# Designing a minibinder against a Burkholderiales SMI1-KNR4 cell-wall protein

The surface that this binder covers on its target, an SMI1-KNR4 cell-wall protein from Burkholderiales, is built from loops, strands and a stretch of helix. It combines aromatic side chains with an aspartate, an arginine and accessible backbone groups.

Target sequence: MYDDLLPLKTPEKLLGNLKPVDAADLRRKHADLPDDYVSFLSRIGAGTIGRSQYSLYTGLVEPGFVYGDVPPQLAGVLLFGDDFQGFNAGFRTKTWEVVEIDPLDRRVHVAAPSFEAFIRNTIKNLL

Starting binder, 77 residues: MSSKERIRAFAEKIRRQSEEKLEEVKDDPVKVAFVEQHFDGMLQQIEDNGFESLRSAKEYLADRFPGRVYFEAVFED

In silico complex, binder last:
Amino acid sequence: MYDDLLPLKTPEKLLGNLKPVDAADLRRKHADLPDDYVSFLSRIGAGTIGRSQYSLYTGLVEPGFVYGDVPPQLAGVLLFGDDFQGFNAGFRTKTWEVVEIDPLDRRVHVAAPSFEAFIRNTIKNLL
Amino acid sequence: MSSKERIRAFAEKIRRQSEEKLEEVKDDPVKVAFVEQHFDGMLQQIEDNGFESLRSAKEYLADRFPGRVYFEAVFED
């Protein structure tokens, strides 16, 4: 899975700064993580994509860490990244679909049906 | 103080805040990496954009980092 992205991991390329994360460590914190998310972090890695173009966290963070308070629309959401422009992305843990959160009003919308769909589109748009 | 000196002092404030926030989250490796990525991201944007005033730098970064608990003190006067 994701072997087609390996050419982008050379030091000068878009994914060159990503460092692999141990899949067992991820599953220890959240046993039910989607396989496509765990595979990406373990095979490609986490960190900064490009020159501060996308931040992919080394695991999930709770919204309270980022926002301080957690409004009701963020209940059950865990965050995996942001675009360095205030738009956080994460999972609705009820469905594991990908959502984005507007920084101004914290409105939540479905951004992709899966992490793979989301991250491949993000990478495509940054090439 | 010149605009360049003010921006350099702002970058140093960002570095100081980074050290403080890293101490706060030191036992959570995911949060440590998060803090590093975002403070490094702010410093990278200052380097890349060549802001001519402190006000312009703060406004630009505030638009990109709004509502984040760990960044609010950076933008205070």

At the outset, the binder's second helix lies across target Y57, F65, D82 and F84 and reaches target R51. Its third helix also meets target F84, and the following loop runs past target V66 and Y67. All structures and binding changes described here are computed predictions, not experimental observations.

1. Binder R68, in the loop after the third helix, rests against target V66, forms a salt bridge with D82 and hydrogen-bonds to N88. Does R68Y improve predicted binding? Yes, and this becomes the working design. The tyrosine gives up the salt bridge but keeps the other two contacts and adds packing against target Y67 and G86. A ring tipped with a hydroxyl probably suits a spot that offers both nonpolar surface and a hydrogen-bond partner.

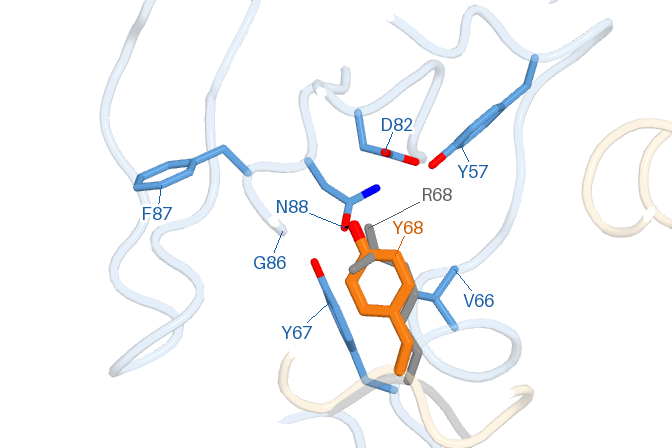
R68Y near target V66, Y67, D82, G86 and N88, with the old side chain gray, the new one orange and target residues blue. The close-ups each come from a single predicted structure, whose polar contacts are dashed; a bond that most other predictions lack is treated as absent in the text.

2. On the second helix, binder F34 nestles against target Y57, F65 and V66. Can you tell whether F34R improves or worsens predicted binding? It worsens it greatly. The arginine still touches target Y57 and F65, even hydrogen-bonding to Y57 and pairing with D82, but it loses V66, and binder H38 loses some of its packing. The polar gains probably cannot repay the cost of putting a charge in a hydrophobic patch.

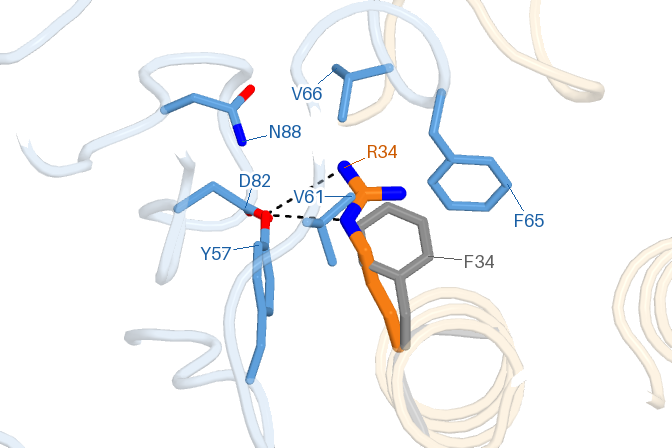
F34R among target Y57, F65, V66 and D82.

3. Binder K31, early in the second helix, leans on target F65. How would you rate K31V: helps, hurts or neutral? It hurts predicted binding. Valine still touches target F65, while binder Q37 loses a hydrogen bond to the backbone of target G47. The contacts say little about why, though valine branches close to the backbone and may sit poorly in a helix.

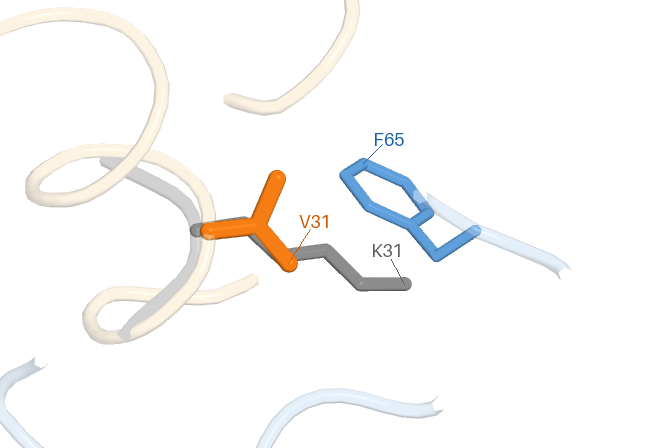
K31V beside target F65.

4. Midway along that helix, binder Q37 hydrogen-bonds to target S55 and to the backbone of G47 and L56. Should Q37I be avoided? Yes, binding is predicted to drop. Isoleucine stays against target G47, but its side chain cannot form hydrogen bonds, which probably leaves those polar groups without a partner.

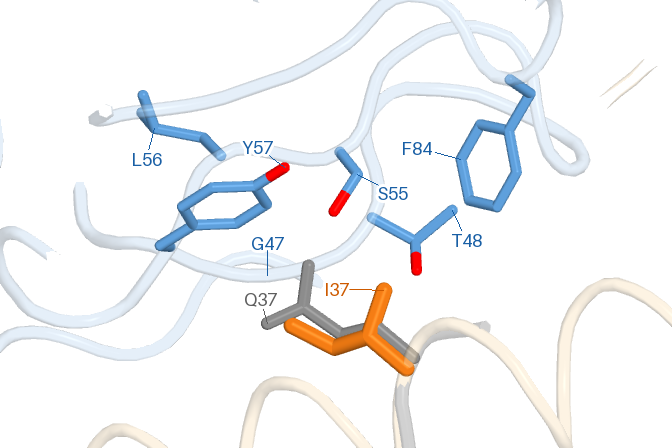
Q37I with target G47, S55 and L56.

5. Binder K31 touches target F65, and binder H38 sits against target Y57 and F84 while hydrogen-bonding to D82. On the third helix, binder R64 meets target F84, Q85 and G86. Does K31E+H38N+R64L improve predicted binding? No, it makes it far worse. The binder cannot be placed reliably on the target, so there are no new contacts to interpret, and no single mutation can be blamed.

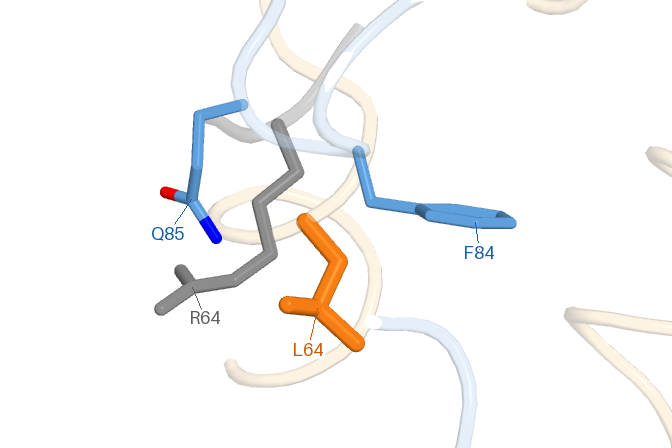
R64L near target F84 and Q85.

6. Binder D28, in the loop before the second helix, forms a salt bridge with target K29. On the helix, binder D48 forms another with target R51, and binder K31 contacts target F65. Is D28N+K31Y+D48N expected to improve or worsen binding? The prediction is much worse. The new tyrosine reaches target V61, F65 and the E62 backbone, but binder N28 has no lasting partner and N48 makes only a hydrogen bond to target R51. Losing both charge pairs may outweigh whatever the ring adds.

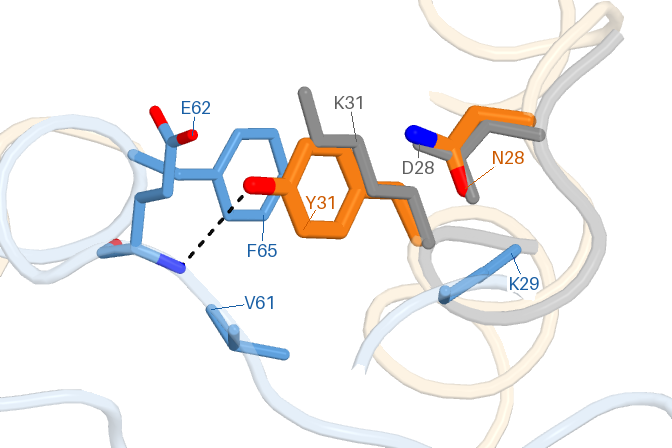
K31Y and D28N with target K29, V61, E62 and F65.

7. Binder V25, on the first helix, touches target F65. On the second, Q44 lies against target R51, and Q45 grazes target S52 and F84. Does V25F+Q44T+Q45N help, hurt or make no difference? It hurts modelled binding. Binder F25 and T44 keep the same partners, but N45 falls out of steady contact and the salt bridge from binder D28 disappears. Extra bulk at 25 or shorter reach at 44 and 45 could be responsible.

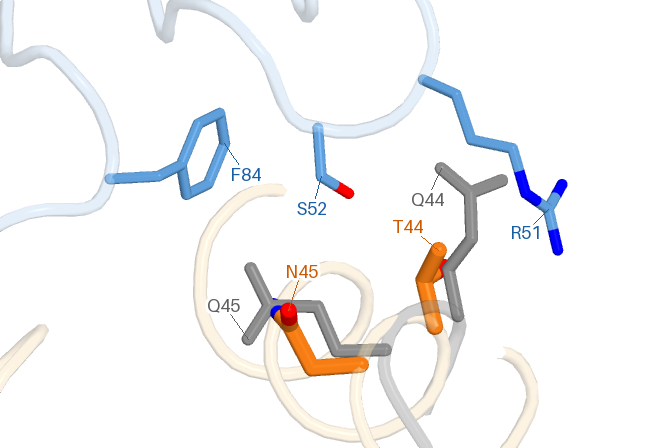
Q44T and Q45N near target R51, S52 and F84.

8. The binder's own F65, on its third helix, packs against target F84. Is F65I a mutation to avoid? Yes, computed binding falls. Isoleucine makes no consistent target contact, and neighbouring binder R64 and P66 lose their packing with target F84 and G86, respectively. The aromatic ring probably supplies the reach that keeps this segment seated.

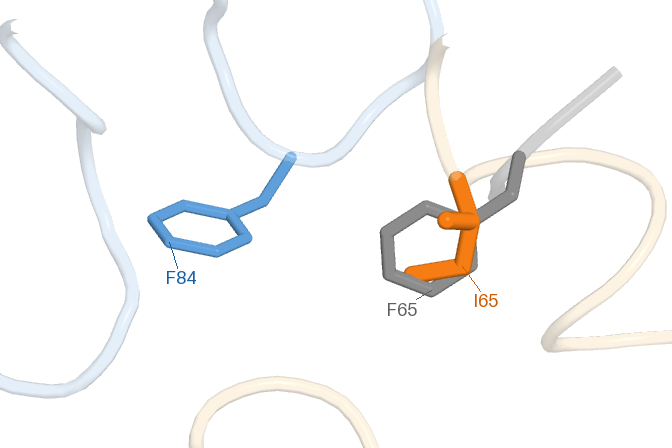
Binder mutation F65I beside target F84.

9. Binder F34 occupies the patch of target Y57, F65 and V66, binder Q37 bonds to target G47, S55 and L56, and binder D48 pairs with target R51. Does F34W+Q37N+D48G strengthen predicted binding? No, it weakens it sharply. Tryptophan keeps the patch and adds a hydrogen bond to target Y57. Asparagine bonds to target T48 and S55 but misses the backbone groups, and glycine forfeits the salt bridge. Crowding, shorter reach and a less stable helix may each contribute.

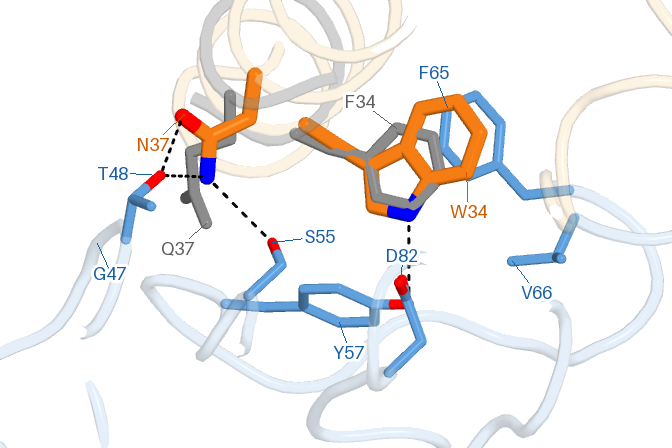
Q37N and F34W with target T48, S55, Y57, F65 and V66.

10. Binder Q44 rests against the positively charged target R51. Can you tell whether Q44D improves or worsens predicted binding? Neither; it looks neutral, and the working design keeps its glutamine. Aspartate adds a salt bridge to target R51 and a hydrogen bond to S52, and binder E47 also pairs with that arginine. Such interactions may only just repay the cost of pulling charged groups away from water.

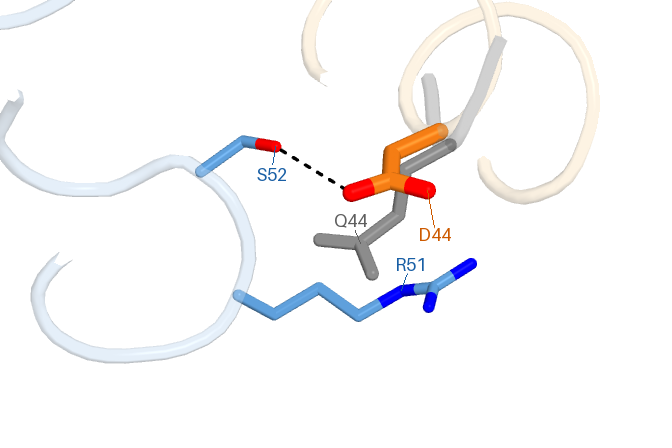
Q44D facing target R51 and S52.

11. Binder Q37 bonds to target S55 and nearby backbone, while binder Q44 and D48 both engage target R51. How does Q37R+Q44F+D48K rate: helpful, harmful or neutral? Very harmful to predicted binding. Arginine finds packing and a hydrogen bond to target T48 but loses the glutamine's bonds. Phenylalanine shifts to target S52, and lysine has no stable partner. The lost bonds and a positive charge near target R51 are plausible causes, though their shares cannot be separated.

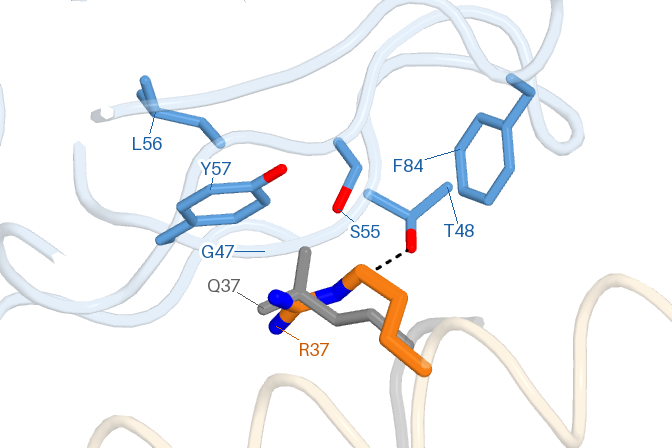
Q37R among target G47, T48, S55, L56 and F84.

12. Just after the third helix, binder P66 touches target G86 and P103, and its backbone hydrogen-bonds to target R106. Should P66R be avoided? No, it boosts predicted binding and joins R68Y in the working design. The contacts do not explain the gain: the arginine has no steady partner, and although binder Y68 gains packing against target N88, several other contacts vanish. Removing proline's constraint may let the loop settle more comfortably.

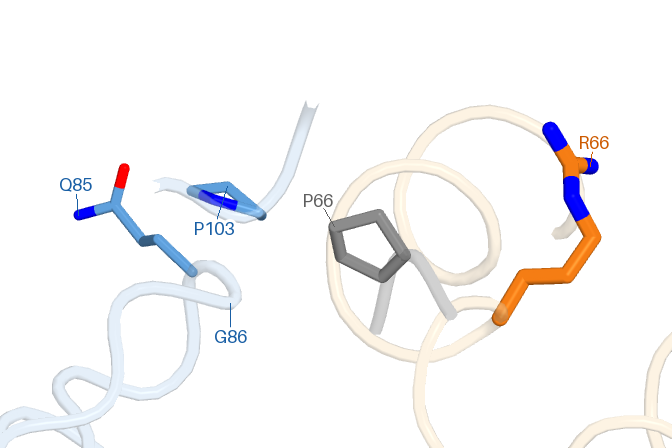
P66R near target Q85, G86 and P103.

13. Binder P29, at the start of the second helix, brushes target T58. Binder H38 sits among target Y57, D82 and F84, and binder Q44 now hydrogen-bonds to target S52 as well as touching R51. Does P29E+H38Y+Q44N improve modelled binding? No, it makes it much worse. Binder E29 and N44 keep similar partners, but Y38 only skims target F84, with no hydrogen bond to D82. A poor fit for the larger ring is the likeliest cause, although H38Y is not tested alone.

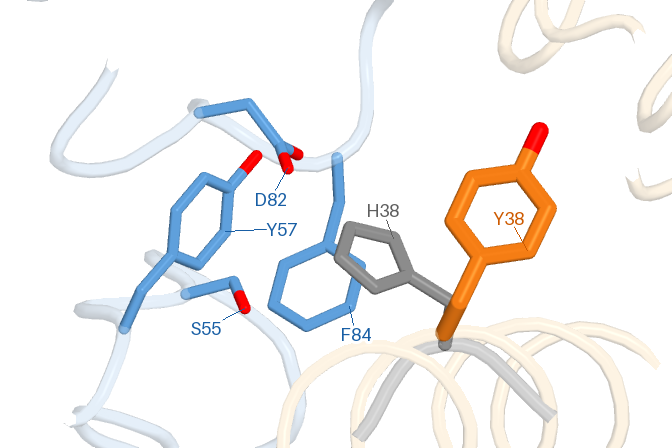
H38Y with target Y57, D82 and F84.

14. Binder Q44 lies along target R51 and bonds to both the side chain and backbone of S52. Would Q44E improve or worsen predicted binding? Neither, so it is not carried forward here. Glutamate preserves those contacts, while binder G41 gains a backbone hydrogen bond to target S52 and binder E47 pairs with target R51. The two similarly shaped side chains seem to do the same job.

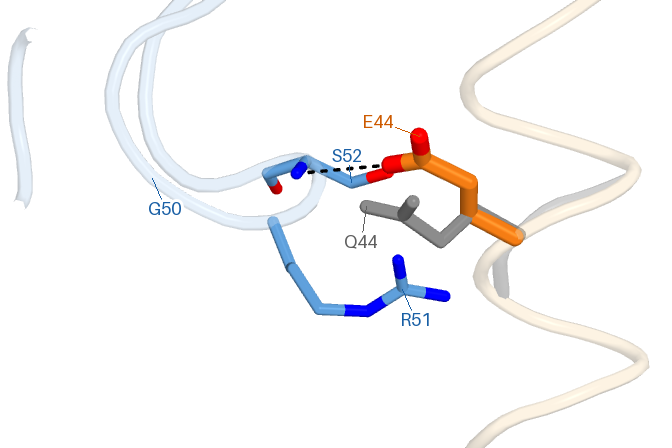
Q44E beside target G50, R51 and S52.

15. Along the second helix, binder K31 contacts target F65, binder G41 scarcely reaches target S52 and F84, and binder Q44 engages target R51 and S52. Does K31L+G41L+Q44E help, hurt or come out neutral? It is neutral in the prediction, and the working design stands. Binder L31 covers target V61 and F65, binder L41 packs against target S52 and F84, and the glutamate pairs with target R51. However, binder Q37 loses its bond to target S55 and binder H38 loses some packing, so gains and losses may cancel.

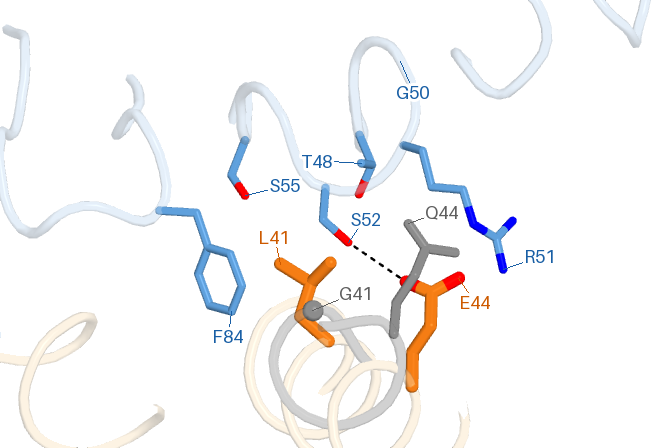
Q44E and G41L with target R51, S52, S55 and F84.

16. Lacking a side chain, binder G41 makes only glancing contact with target S52 and F84. Should G41Y be avoided? Not necessarily; predicted binding is about the same, though the glycine stays. Tyrosine packs against both residues and hydrogen-bonds to the backbone of target F84, but binder F65 loses its contact with that residue. The added ring may simply trade one contact for another.

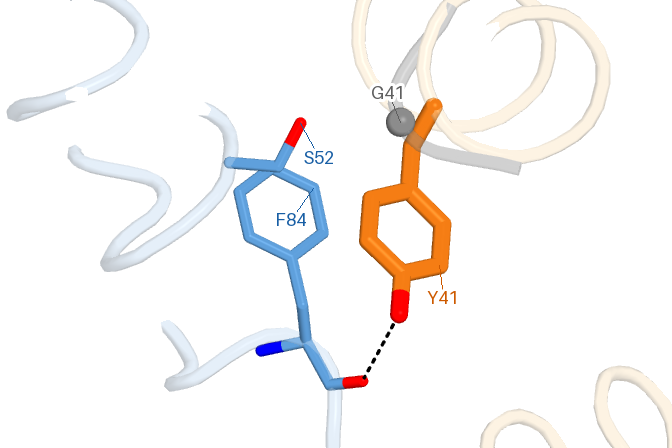
G41Y next to target S52 and F84.

17. Binder E47, late in the second helix, has no persistent target contact in the working design. Does E47N improve predicted binding? No, it is roughly neutral and is not kept. Asparagine finds no partner either, and the other contacts are unchanged, which suggests that little depends on this side chain.

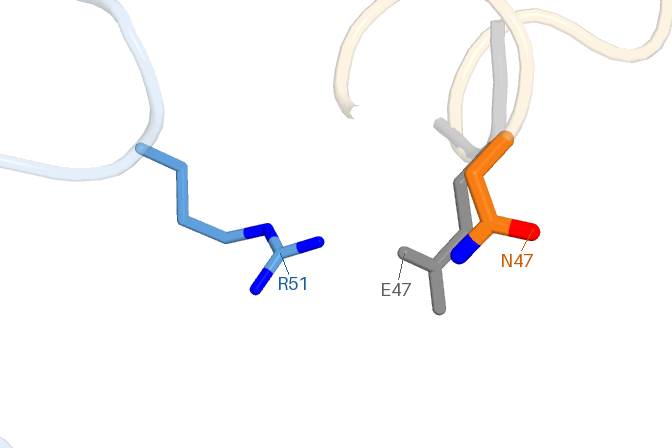
E47N shown with target R51.

18. Binder Q44 engages target R51 and S52, binder Q45 lightly brushes target S52 and F84, and binder Y70, in the loop after the third helix, rests on target F65. Can you tell whether Q44E+Q45M+Y70H improves or worsens predicted binding? It improves it, and all three mutations enter the working design. Glutamate adds a salt bridge to target R51, methionine packs against target S52 and F84, and histidine keeps contact with target F65 while hydrogen-bonding to its backbone. Since Q44E alone is neutral, the gain probably involves the methionine, the histidine or both.

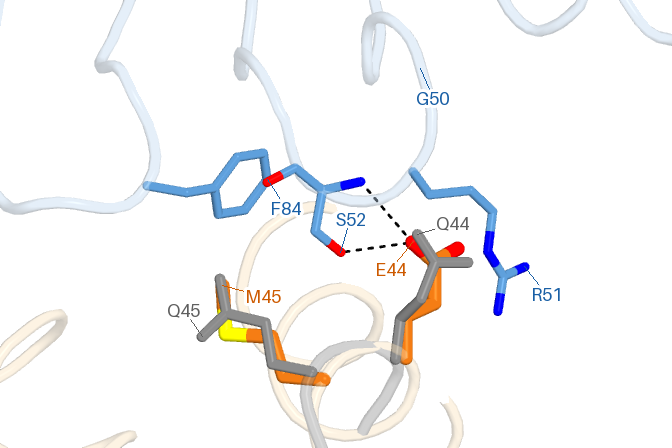
Q44E and Q45M with target R51, S52 and F84.

19. Binder E44 now forms a salt bridge with target R51 and hydrogen-bonds to S52. How would you rate the reversal E44Q: helps, hurts or neutral? Neutral for predicted binding, so glutamate stays. Glutamine makes only faint contact with those residues, binder G41 and M45 lose their contacts with target S52, and binder E47 loses its salt bridge. That these losses cost so little suggests the polar network here contributes only modestly, and points again to Q45M, Y70H or the pair.

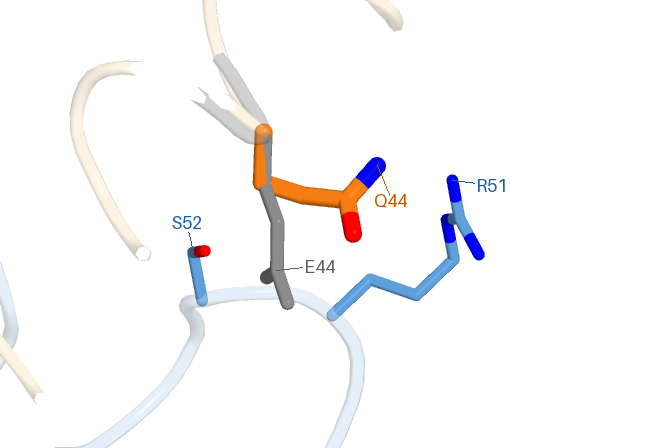
E44Q near target R51 and S52.

The best design overall is design 18, which carries Q44E+Q45M+P66R+R68Y+Y70H. It is predicted to bind far better than the starting binder, and its interface is modelled with confidence.

Final sequence: MSSKERIRAFAEKIRRQSEEKLEEVKDDPVKVAFVEQHFDGMLEMIEDNGFESLRSAKEYLADRFRGYVHFEAVFED

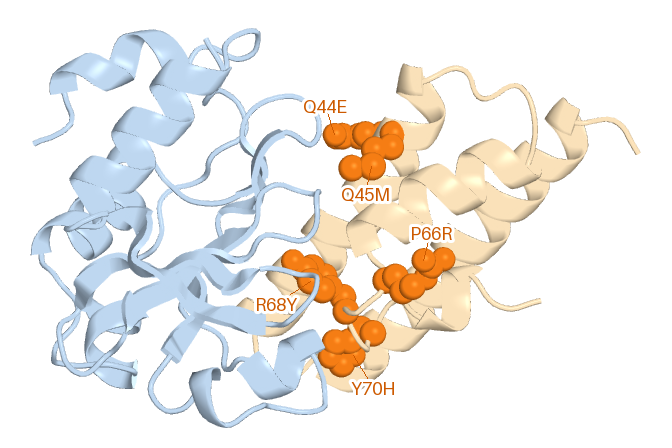
The whole final complex, with the target pale blue, the binder pale orange and the side chains that differ from the start as orange spheres.

Against this target, the predictions favor a second helix that carries three kinds of side chain. Binder F34 offers a hydrophobic ring to target Y57, F65 and V66. Binder Q37 offers a long, neutral amide to target S55 and the nearby backbone. Binder H38 offers a compact polar ring to target Y57 and D82, though the evidence for it comes only from combined mutations.

Around this core, the predictions favor phenylalanine at binder 65 against target F84, tyrosine at binder 68 against target V66, Y67 and N88, and arginine over proline at binder 66. Methionine at binder 45 and histidine at 70 are favored together, adding nonpolar packing and a hydrogen bond to the target backbone. Acidic residues at binder 28 and 48 look worth keeping opposite target K29 and R51, although neither is changed in isolation. Binder 41, 44 and 47 are more tolerant, and extra contacts from 41 or 44 do not by themselves raise predicted binding.

The predictions argue against arginine in the hydrophobic patch at binder 34, a side chain at 37 that gives up the glutamine's hydrogen bonds, and beta-branched replacements such as valine at 31 or isoleucine at 65.